The target is FliW, a flagellar assembly protein from Sporomusaceae. Its site is a patch of largely hydrophobic beta strands and their neighbouring loops, and the binder is a 125-residue nanobody.

Target sequence: MKIQSTRFGELNVSEDDVIYFSKGLPGFAEEQRFALLPQGEESPFFFLQSTQDPNLTFLLVDPFSFFKEYHFEIDDKLVVQLGLSSEQPPMALCIVNVPQGKTQDMTANLSAPIIINRFARLGRQVVLTDTSYSLRQRLYLSKEEGGQ

Starting nanobody: QVQLQESGGGLVQAGGSLRLSCAASGGTDGIFYMGWFRQAPGKEREFVAASFWLFGTTYYADSVRGRFTISRDNAKNTVYLEMNSLKPEDTAVYYCAAETFTDGAGVLPRPLEFWGQGTQVTVSS

Predicted starting complex, target first:
């Protein structure tokens, strides 16, 4: 299918790459269909592009690429709602913010990951209730501490 | 704060080549996206190519894929558009655009935030 994006132009996406979010995303509850755009095979970053609003794009990151100890449980209700199984495992991505455009200051919302079943094309943002993960977890440490 | 200045436009024969430049100043550490757009007389502005600083990924409109190449020189804070095998339908004013993340919600700004003044490219038959 063809979708329009202000930033990427006309995109040719498979219907299999369009993810349905029955609850939308933060601030955009009525935006339910997004194209997941990986940024290369080895990049942990993705864009999530609205299929309805050309201007609406989220920047996402694979949190496990930056935080080895990141973990949480997906409750049974969500497993059923998203159709997750051993044959259809979850993908977890976190919304990224880049304050004032400074790459070294970018943060990820580890407290509310987006859970995606790529096979069923279903997604949902989930707020983690029994963890201390940050809404604004820095991805990069200061220059003296080096990159993780 | 970000200021963009395009250069390199001109008149060229079909089949020829041009290199456009877009020099960025003012807050360049915050730039994560630069794109090229073009507008022919009487038509809507259209996407040509884009580069993301963070990821090294590039995107091209189908009409220019394989003929145009976007690249960046970080030392000069400059993005380039190498245009080869030019066609008369490539005639347009070419605009550079840039984006910094200024929102706290991870949503990219709408519309694109910073624009240059444009440079004319004319491709004769």
């Amino acid at each position: 299918m063809k979708i329009q994006s202000t930033r990427f132009g006309e995109l040719n996406v498979s219907e299999d790459d369009v993810i349905y979010f029955s609850k939308g995303l933060p601030g955009f509850a009525e935006e339910q269909r997004f194209a997941l755009l990986p940024q290369g095979e080895e990049s942990p970053f993705f864009f999530l592009q609205s299929t309805q609003d050309p201007n609406l794009t989220f920047l996402l990151v694979d949190p496990f690429s930056f935080f080895k100890e990141y973990h949480f449980e997906i409750d049974d209700k969500l497993v059923v709602q998203l159709g997750l199984s051993s044959e259809q495992p979850p993908m977890a991505l976190c919304i990224v913010n880049v304050p004032q455009g400074k790459t070294q200051d970018m943060t990820a919302n580890l407290s509310a990951p987006i859970i995606i079943n790529r096979f069923a094309r279903l997604g949902r943002q989930v707020v983690l209730t029994d963890t201390s993960y940050s809404l604004r977890q820095r991805l990069y440490l200061s220059k003296e501490e080096g990159g993780q | 704060q970000v200021q963009l200045q395009e250069s390199g436009g001109g008149l060229v024969q079909a089949g020829g080549s041009l290199r456009l430049s877009c020099a960025a100043s003012g807050g360049t550490d915050g730039i994560f996206y630069m794109g090229w757009f073009r507008q022919a007389p009487g038509k809507e502005r259209e996407f040509v190519a884009a580069s993301f600083w963070l990821f090294g990924t590039t995107y091209y409109a189908d009409s220019v894929r394989g003929r145009f190449t976007i690249s960046r020189d970080n030392a000069k804070n400059t993005v380039y558009l190498e245009m080869n095998s030019l066609k008369p339908e490539d005639t347009a004013v070419y605009y550079c655009a840039a984006e910094t993340f200024t929102d706290g919600a991870g949503v990219l700004p709408r519309p694109l935030e910073f624009w240059g003044q444009g440079t004319q490219v004319t491709v004769s038959s």

All structures and outcomes here are computed predictions, and none has been confirmed by experiment. Numbering runs sequentially along each chain, not by an antibody scheme.

At the start, the binder's CDR2 loop lays Phe52 and Phe55 against target phenylalanines, while Tyr33 in CDR1 and Glu99 in CDR3 meet target Arg7. Each trial mutates the best binder so far, the current lead.

## Trial 1: Position 112

With leucine 112 changed to serine, the target is predicted to be engaged far worse than by the current lead. In CDR3, Leu112 rests against target Thr6, whereas the serine variant cannot be placed reliably on the target. A small polar side chain probably cannot replace that nonpolar cover, and leucine stays.

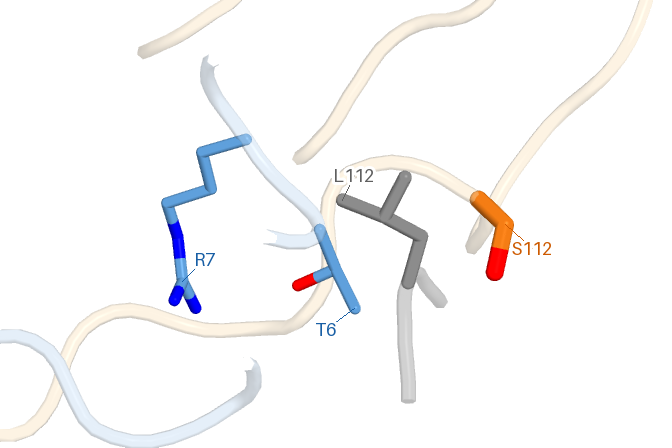
Leucine 112 to serine beside target Thr6 and Arg7, with the old side chain gray, the new one orange and target residues blue. These views use one predicted model apiece and draw its polar contacts as dashes; the text follows the consensus of the predictions, so the two can differ.

## Trial 2: Position 99

The glutamate 99 to tyrosine variant is predicted to bind far worse. The binder's Glu99 forms a salt bridge with target Arg7, and with tyrosine no dependable complex emerges. Lost charge and added bulk may both contribute. Glutamate is kept.

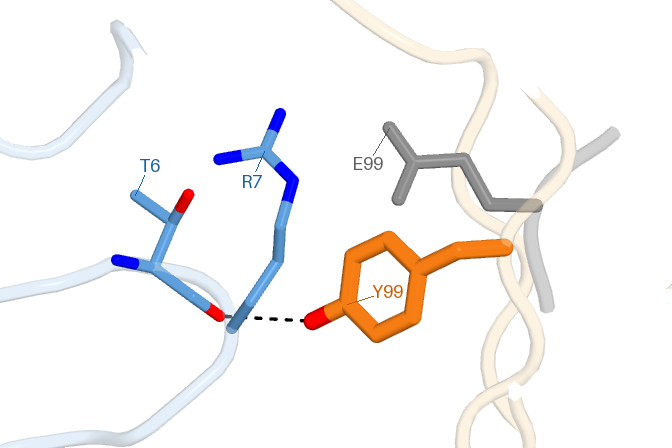
Glutamate 99 to tyrosine, with target Thr6 and Arg7.

## Trial 3: Position 109

Under the proline 109 to serine mutation, the modelled interaction is favoured. Pro109 in CDR3 only grazes target Asn55. Ser109 instead lies against target Phe28, and the binder's Pro111 settles onto Asn55. Removing proline's backbone constraint plausibly lets the loop fit more closely. This variant becomes the current lead.

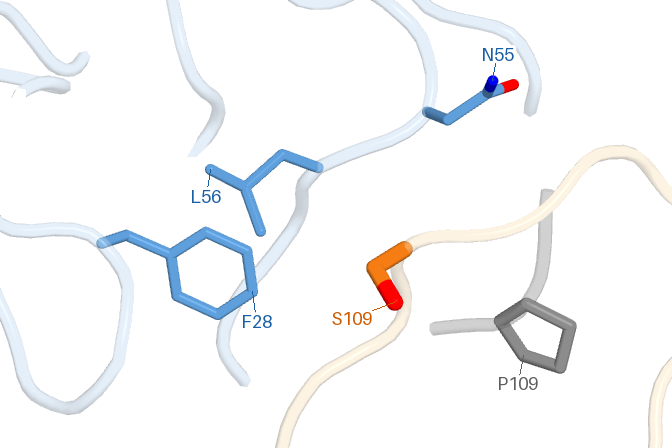
Proline 109 to serine, the old binder overlaid on the new pose, with target Phe28, Asn55 and Leu56.

## Trial 4: Positions 29, 103, 107 and 111

As for aspartate 29 to asparagine, aspartate 103 to asparagine, valine 107 to isoleucine and proline 111 to arginine together, predicted binding is far looser. Beforehand, Val107 contacts target Phe28 and Phe58, Pro111 contacts target Asn55, and the aspartates make little or no contact. The variant has no trustworthy placement, so the contacts cannot identify a culprit. All four are dropped.

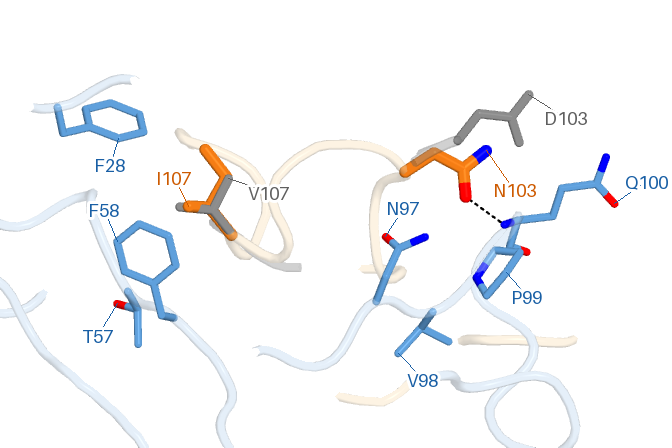
Valine 107 to isoleucine and aspartate 103 to asparagine, near target Phe28, Phe58, Asn97 and Val98.

## Trial 5: Positions 52, 107, 109 and 112

Due to phenylalanine 52 to tyrosine, valine 107 to leucine, serine 109 to tryptophan and leucine 112 to serine, the computed interaction is severely undermined. The old residues cover target Thr6, Phe8, Phe28, Phe47 and Phe58; the new set yields no convincing complex. Ser112 is damaging alone and may suffice to explain this. The current lead stands.

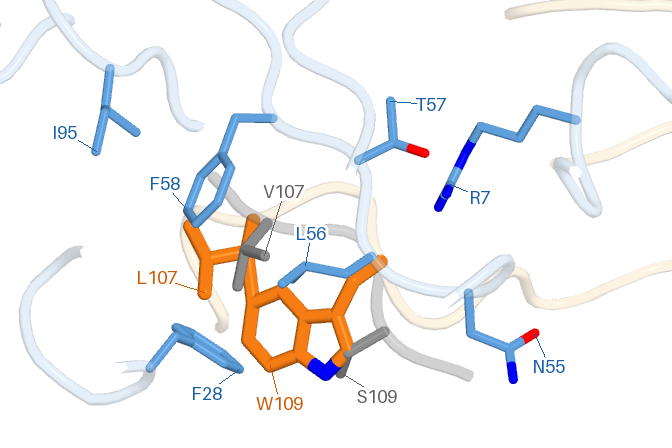
Serine 109 to tryptophan and valine 107 to leucine, near target Phe28, Asn55, Phe58 and Ile95.

## Trial 6: Position 59

With tyrosine 59 changed to tryptophan, the target is predicted to be engaged better. Tyr59 in CDR2 touches target Phe8 and hydrogen-bonds to target Gln39. Tryptophan gives up that bond but spans target Phe8, Leu11, Leu37 and Phe47. The binder's Leu54 and Leu108 also gain target Val98 and Leu59, respectively. Broader hydrophobic contact appears to outweigh the lost bond here, and Trp59 is carried forward.

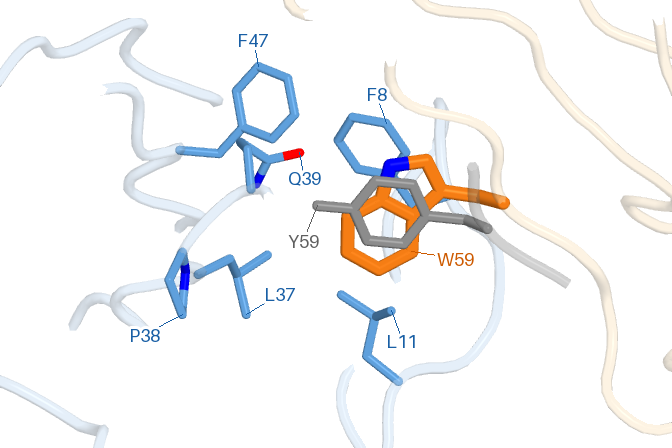
Tyrosine 59 to tryptophan, with target Phe8, Leu11, Leu37, Gln39 and Phe47.

## Trial 7: Position 110

The arginine 110 to glycine variant is expected to bind worse. Either residue hydrogen-bonds to target Arg7 through its backbone. Elsewhere, the binder's Phe101 loses target Leu59 and Pro111 loses target Asn55, although Phe55 gains target Gln39. Glycine may loosen CDR3 in this sequence context. The mutation is set aside.

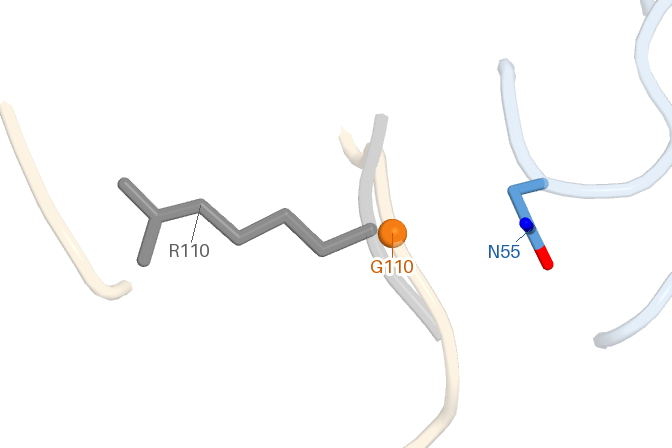
Arginine 110 to glycine, with target Asn55.

## Trial 8: Position 108

Under the leucine 108 to valine mutation, the modelled interaction is strongly disfavoured. Leu108 lies against target Arg7, Thr57 and Leu59. Valine preserves the backbone hydrogen bond to Thr57 but packs only against Arg7, and the binder's Phe101 also loses Leu59. The shorter side chain seems to lack the necessary reach, so leucine remains.

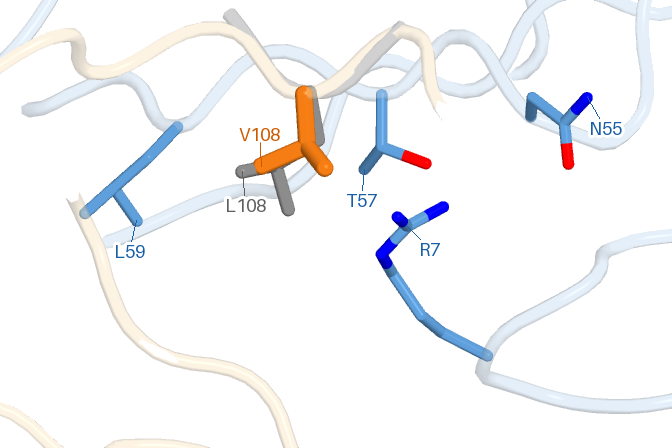
Leucine 108 to valine, with target Arg7, Thr57 and Leu59.

## Trial 9: Position 106

For glycine 106 to methionine, the prediction is looser binding. Gly106 makes backbone hydrogen bonds with target Leu59 and Val96. Methionine keeps them and adds packing against both residues and target Val98. However, the binder's Phe101 and Leu108 lose Leu59, and its framework Phe47 loses target Arg7. The new side chain may displace better contacts than it supplies. Glycine stays.

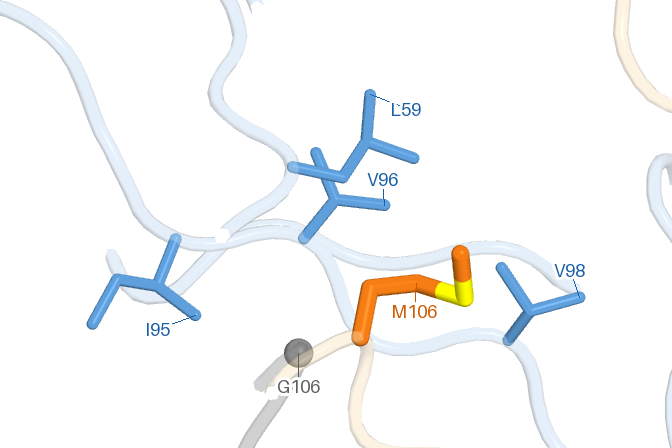
Glycine 106 to methionine, with target Leu59, Val96 and Val98.

## Trial 10: Positions 59, 105, 107 and 110

Due to tryptophan 59 to tyrosine, alanine 105 to threonine, valine 107 to isoleucine and arginine 110 to glycine, the computed interaction is reinforced. Ile107 retains target Phe28 and Phe58 and, one carbon larger, also reaches target Ile95. Tyr59 trades tryptophan's wider packing for the hydrogen bond to target Gln39. Position 105 still only brushes the target, and Gly110 keeps the backbone bond to target Arg7.

Better hydrophobic filling by Ile107 is a plausible cause, but no trial isolates it. Notice that Tyr59 and Gly110 each fare worse in single comparisons, so their effects may depend on context or be outweighed. All four enter the current lead.

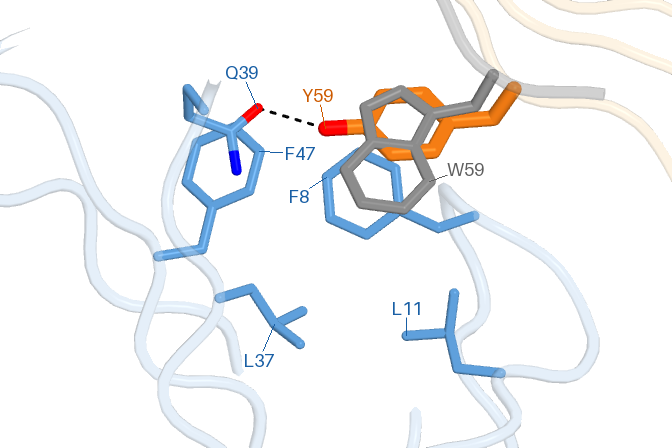
Tryptophan 59 to tyrosine, with target Phe8, Leu11, Leu37, Gln39 and Phe47.

## Trial 11: Position 106

With glycine 106 changed to serine, predicted engagement is worse. Serine still hydrogen-bonds to target Leu59 and Val96 and now presses against them, but glycine's backbone-to-backbone pairing with Val96 is gone. The binder's Thr57 also loses its bond to target Gln39. Even a small side chain seems to disturb this close approach, and glycine is retained.

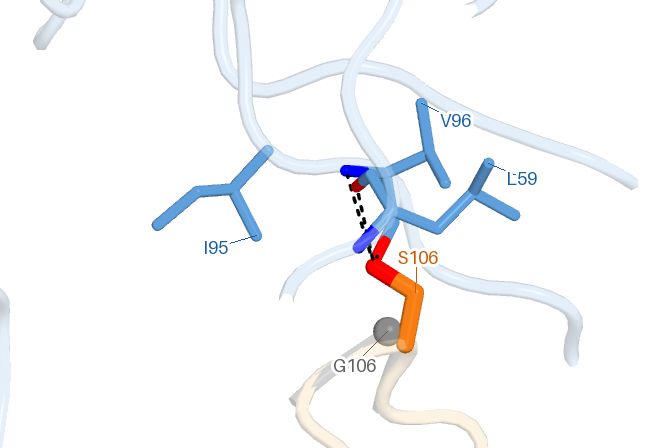
Glycine 106 to serine, with target Leu59, Ile95 and Val96.

## Trial 12: Positions 30, 54, 105 and 112

The variant combining glycine 30 to threonine, leucine 54 to isoleucine, threonine 105 to aspartate and leucine 112 to proline is predicted to bind far worse. Leu54 contacts target Val98, Thr103 and Met106, while isoleucine keeps only Thr103. Thr30 meets target Gly101 more fully, and positions 105 and 112 keep their partners. Lost hydrophobic packing or proline's rigidity could be responsible, but the effects cannot be separated. None is kept.

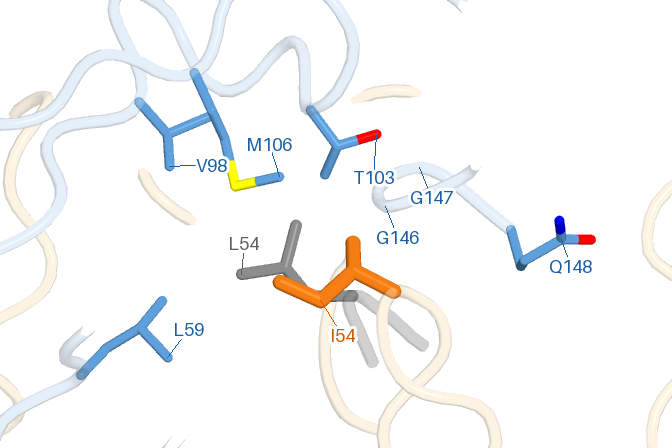
Leucine 54 to isoleucine, with target Val98, Thr103 and Met106.

## Trial 13: Position 99

Under the glutamate 99 to aspartate mutation, the modelled interaction is disfavoured. Both acids form the salt bridge with target Arg7, so the contacts do not explain the difference. Glutamate, whose extra length may give better geometry, remains.

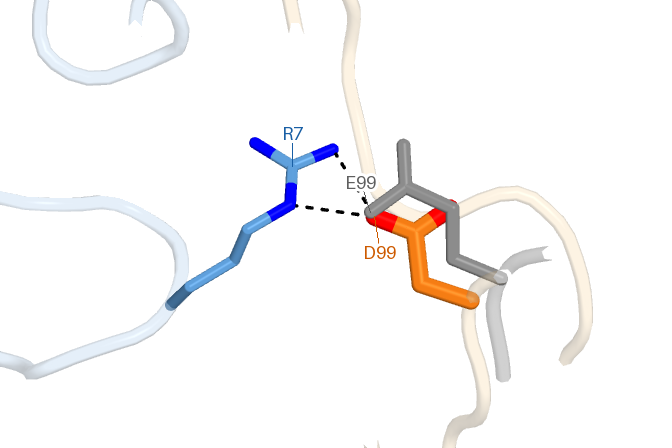
Glutamate 99 to aspartate, with target Arg7.

## Trial 14: Position 104

As for glycine 104 to tryptophan, binding is expected to be far looser. Gly104 pairs with the backbone of target Val98, whereas tryptophan loses that hydrogen bond and merely skims target Asn97. The binder's Phe101 loses target Leu59, though Leu112 gains target Arg7. The bulky residue probably forces the loop into another shape, and it is rejected.

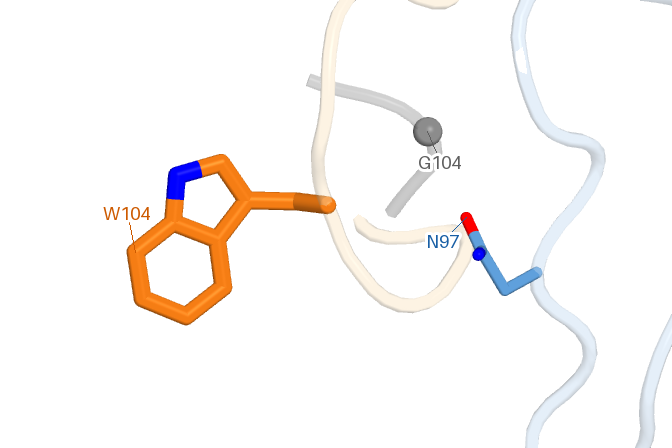
Glycine 104 to tryptophan, the old binder overlaid on the new pose, with target Asn97.

## Trial 15: Positions 33, 106, 108 and 111

Due to tyrosine 33 to glutamine, glycine 106 to methionine, leucine 108 to tryptophan and proline 111 to asparagine, the computed interaction is greatly weakened. In the current lead, Tyr33 and Leu108 hold target Arg7, Gly106 pairs with the target backbone, and Pro111 makes only glancing contact. The variant finds no reliable position, perhaps because several anchors change at once. It is discarded.

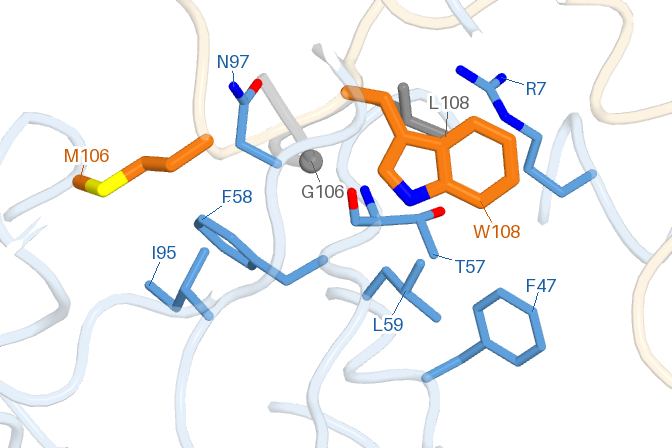
Leucine 108 to tryptophan and glycine 106 to methionine, near target Arg7, Thr57, Leu59 and Ile95.

## Trial 16: Positions 55, 106, 107 and 109

With phenylalanine 55 to isoleucine, glycine 106 to valine, isoleucine 107 to phenylalanine and serine 109 to arginine in place, predicted engagement is far worse. Ile55 loses target Gln39 and Leu59, and Phe107 loses target Ile95. Val106 touches target Asn97 but forfeits glycine's backbone bonds. Arg109 stays on target Phe28, and the binder's Asp62 gains a hydrogen bond to target Asn12. Any of the losses could contribute, and the current lead is unchanged.

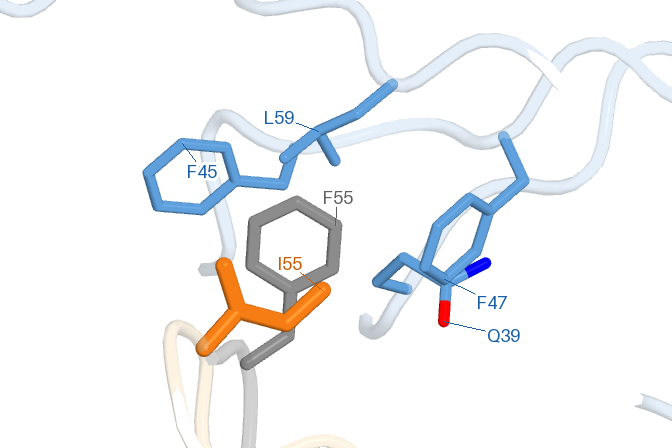
Phenylalanine 55 to isoleucine, with target Gln39, Phe45, Phe47 and Leu59.

## The resulting design

The overall best design comes from trial 10 and is predicted, with a confidently modelled interface, to bind far better than the start. It differs only in CDR3, carrying Thr105, Ile107, Ser109 and Gly110.

Final nanobody: QVQLQESGGGLVQAGGSLRLSCAASGGTDGIFYMGWFRQAPGKEREFVAASFWLFGTTYYADSVRGRFTISRDNAKNTVYLEMNSLKPEDTAVYYCAAETFTDGTGILSGPLEFWGQGTQVTVSS

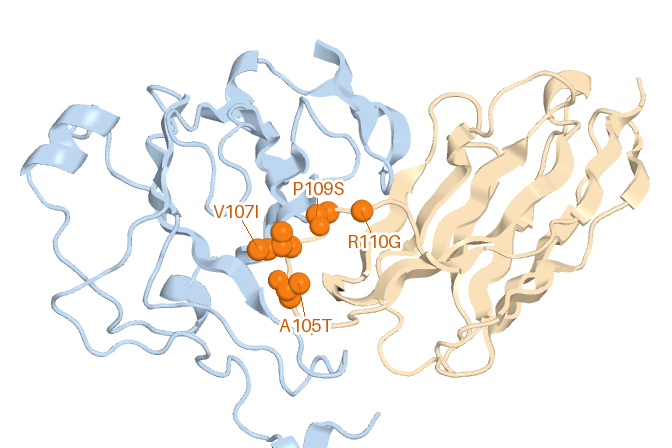
The whole final complex, target pale blue and binder pale orange, with side chains that differ from the start as orange spheres.

The predictions favour a binder that surrounds target Arg7, using Tyr33 and a long acidic side chain at 99. They favour glycine at binder positions 104 and 106, where CDR3 pairs with the target backbone. Nearby, they favour Leu108 reaching target Thr57 and Leu59, Leu112 covering target Thr6, and serine over proline at 109. Ile107 beside target Phe28, Phe58 and Ile95 also fits, though its support comes only from a combined mutation.

In CDR2, the favoured design keeps hydrophobic Phe52, Leu54 and Phe55, none tested alone, and an aromatic residue at 59 against target Phe8. The changes to avoid, by these predictions, are shortening or removing the acid at 99, shrinking the leucines at 108 and 112, and adding side chains at 104 or 106, even when they bring new contacts.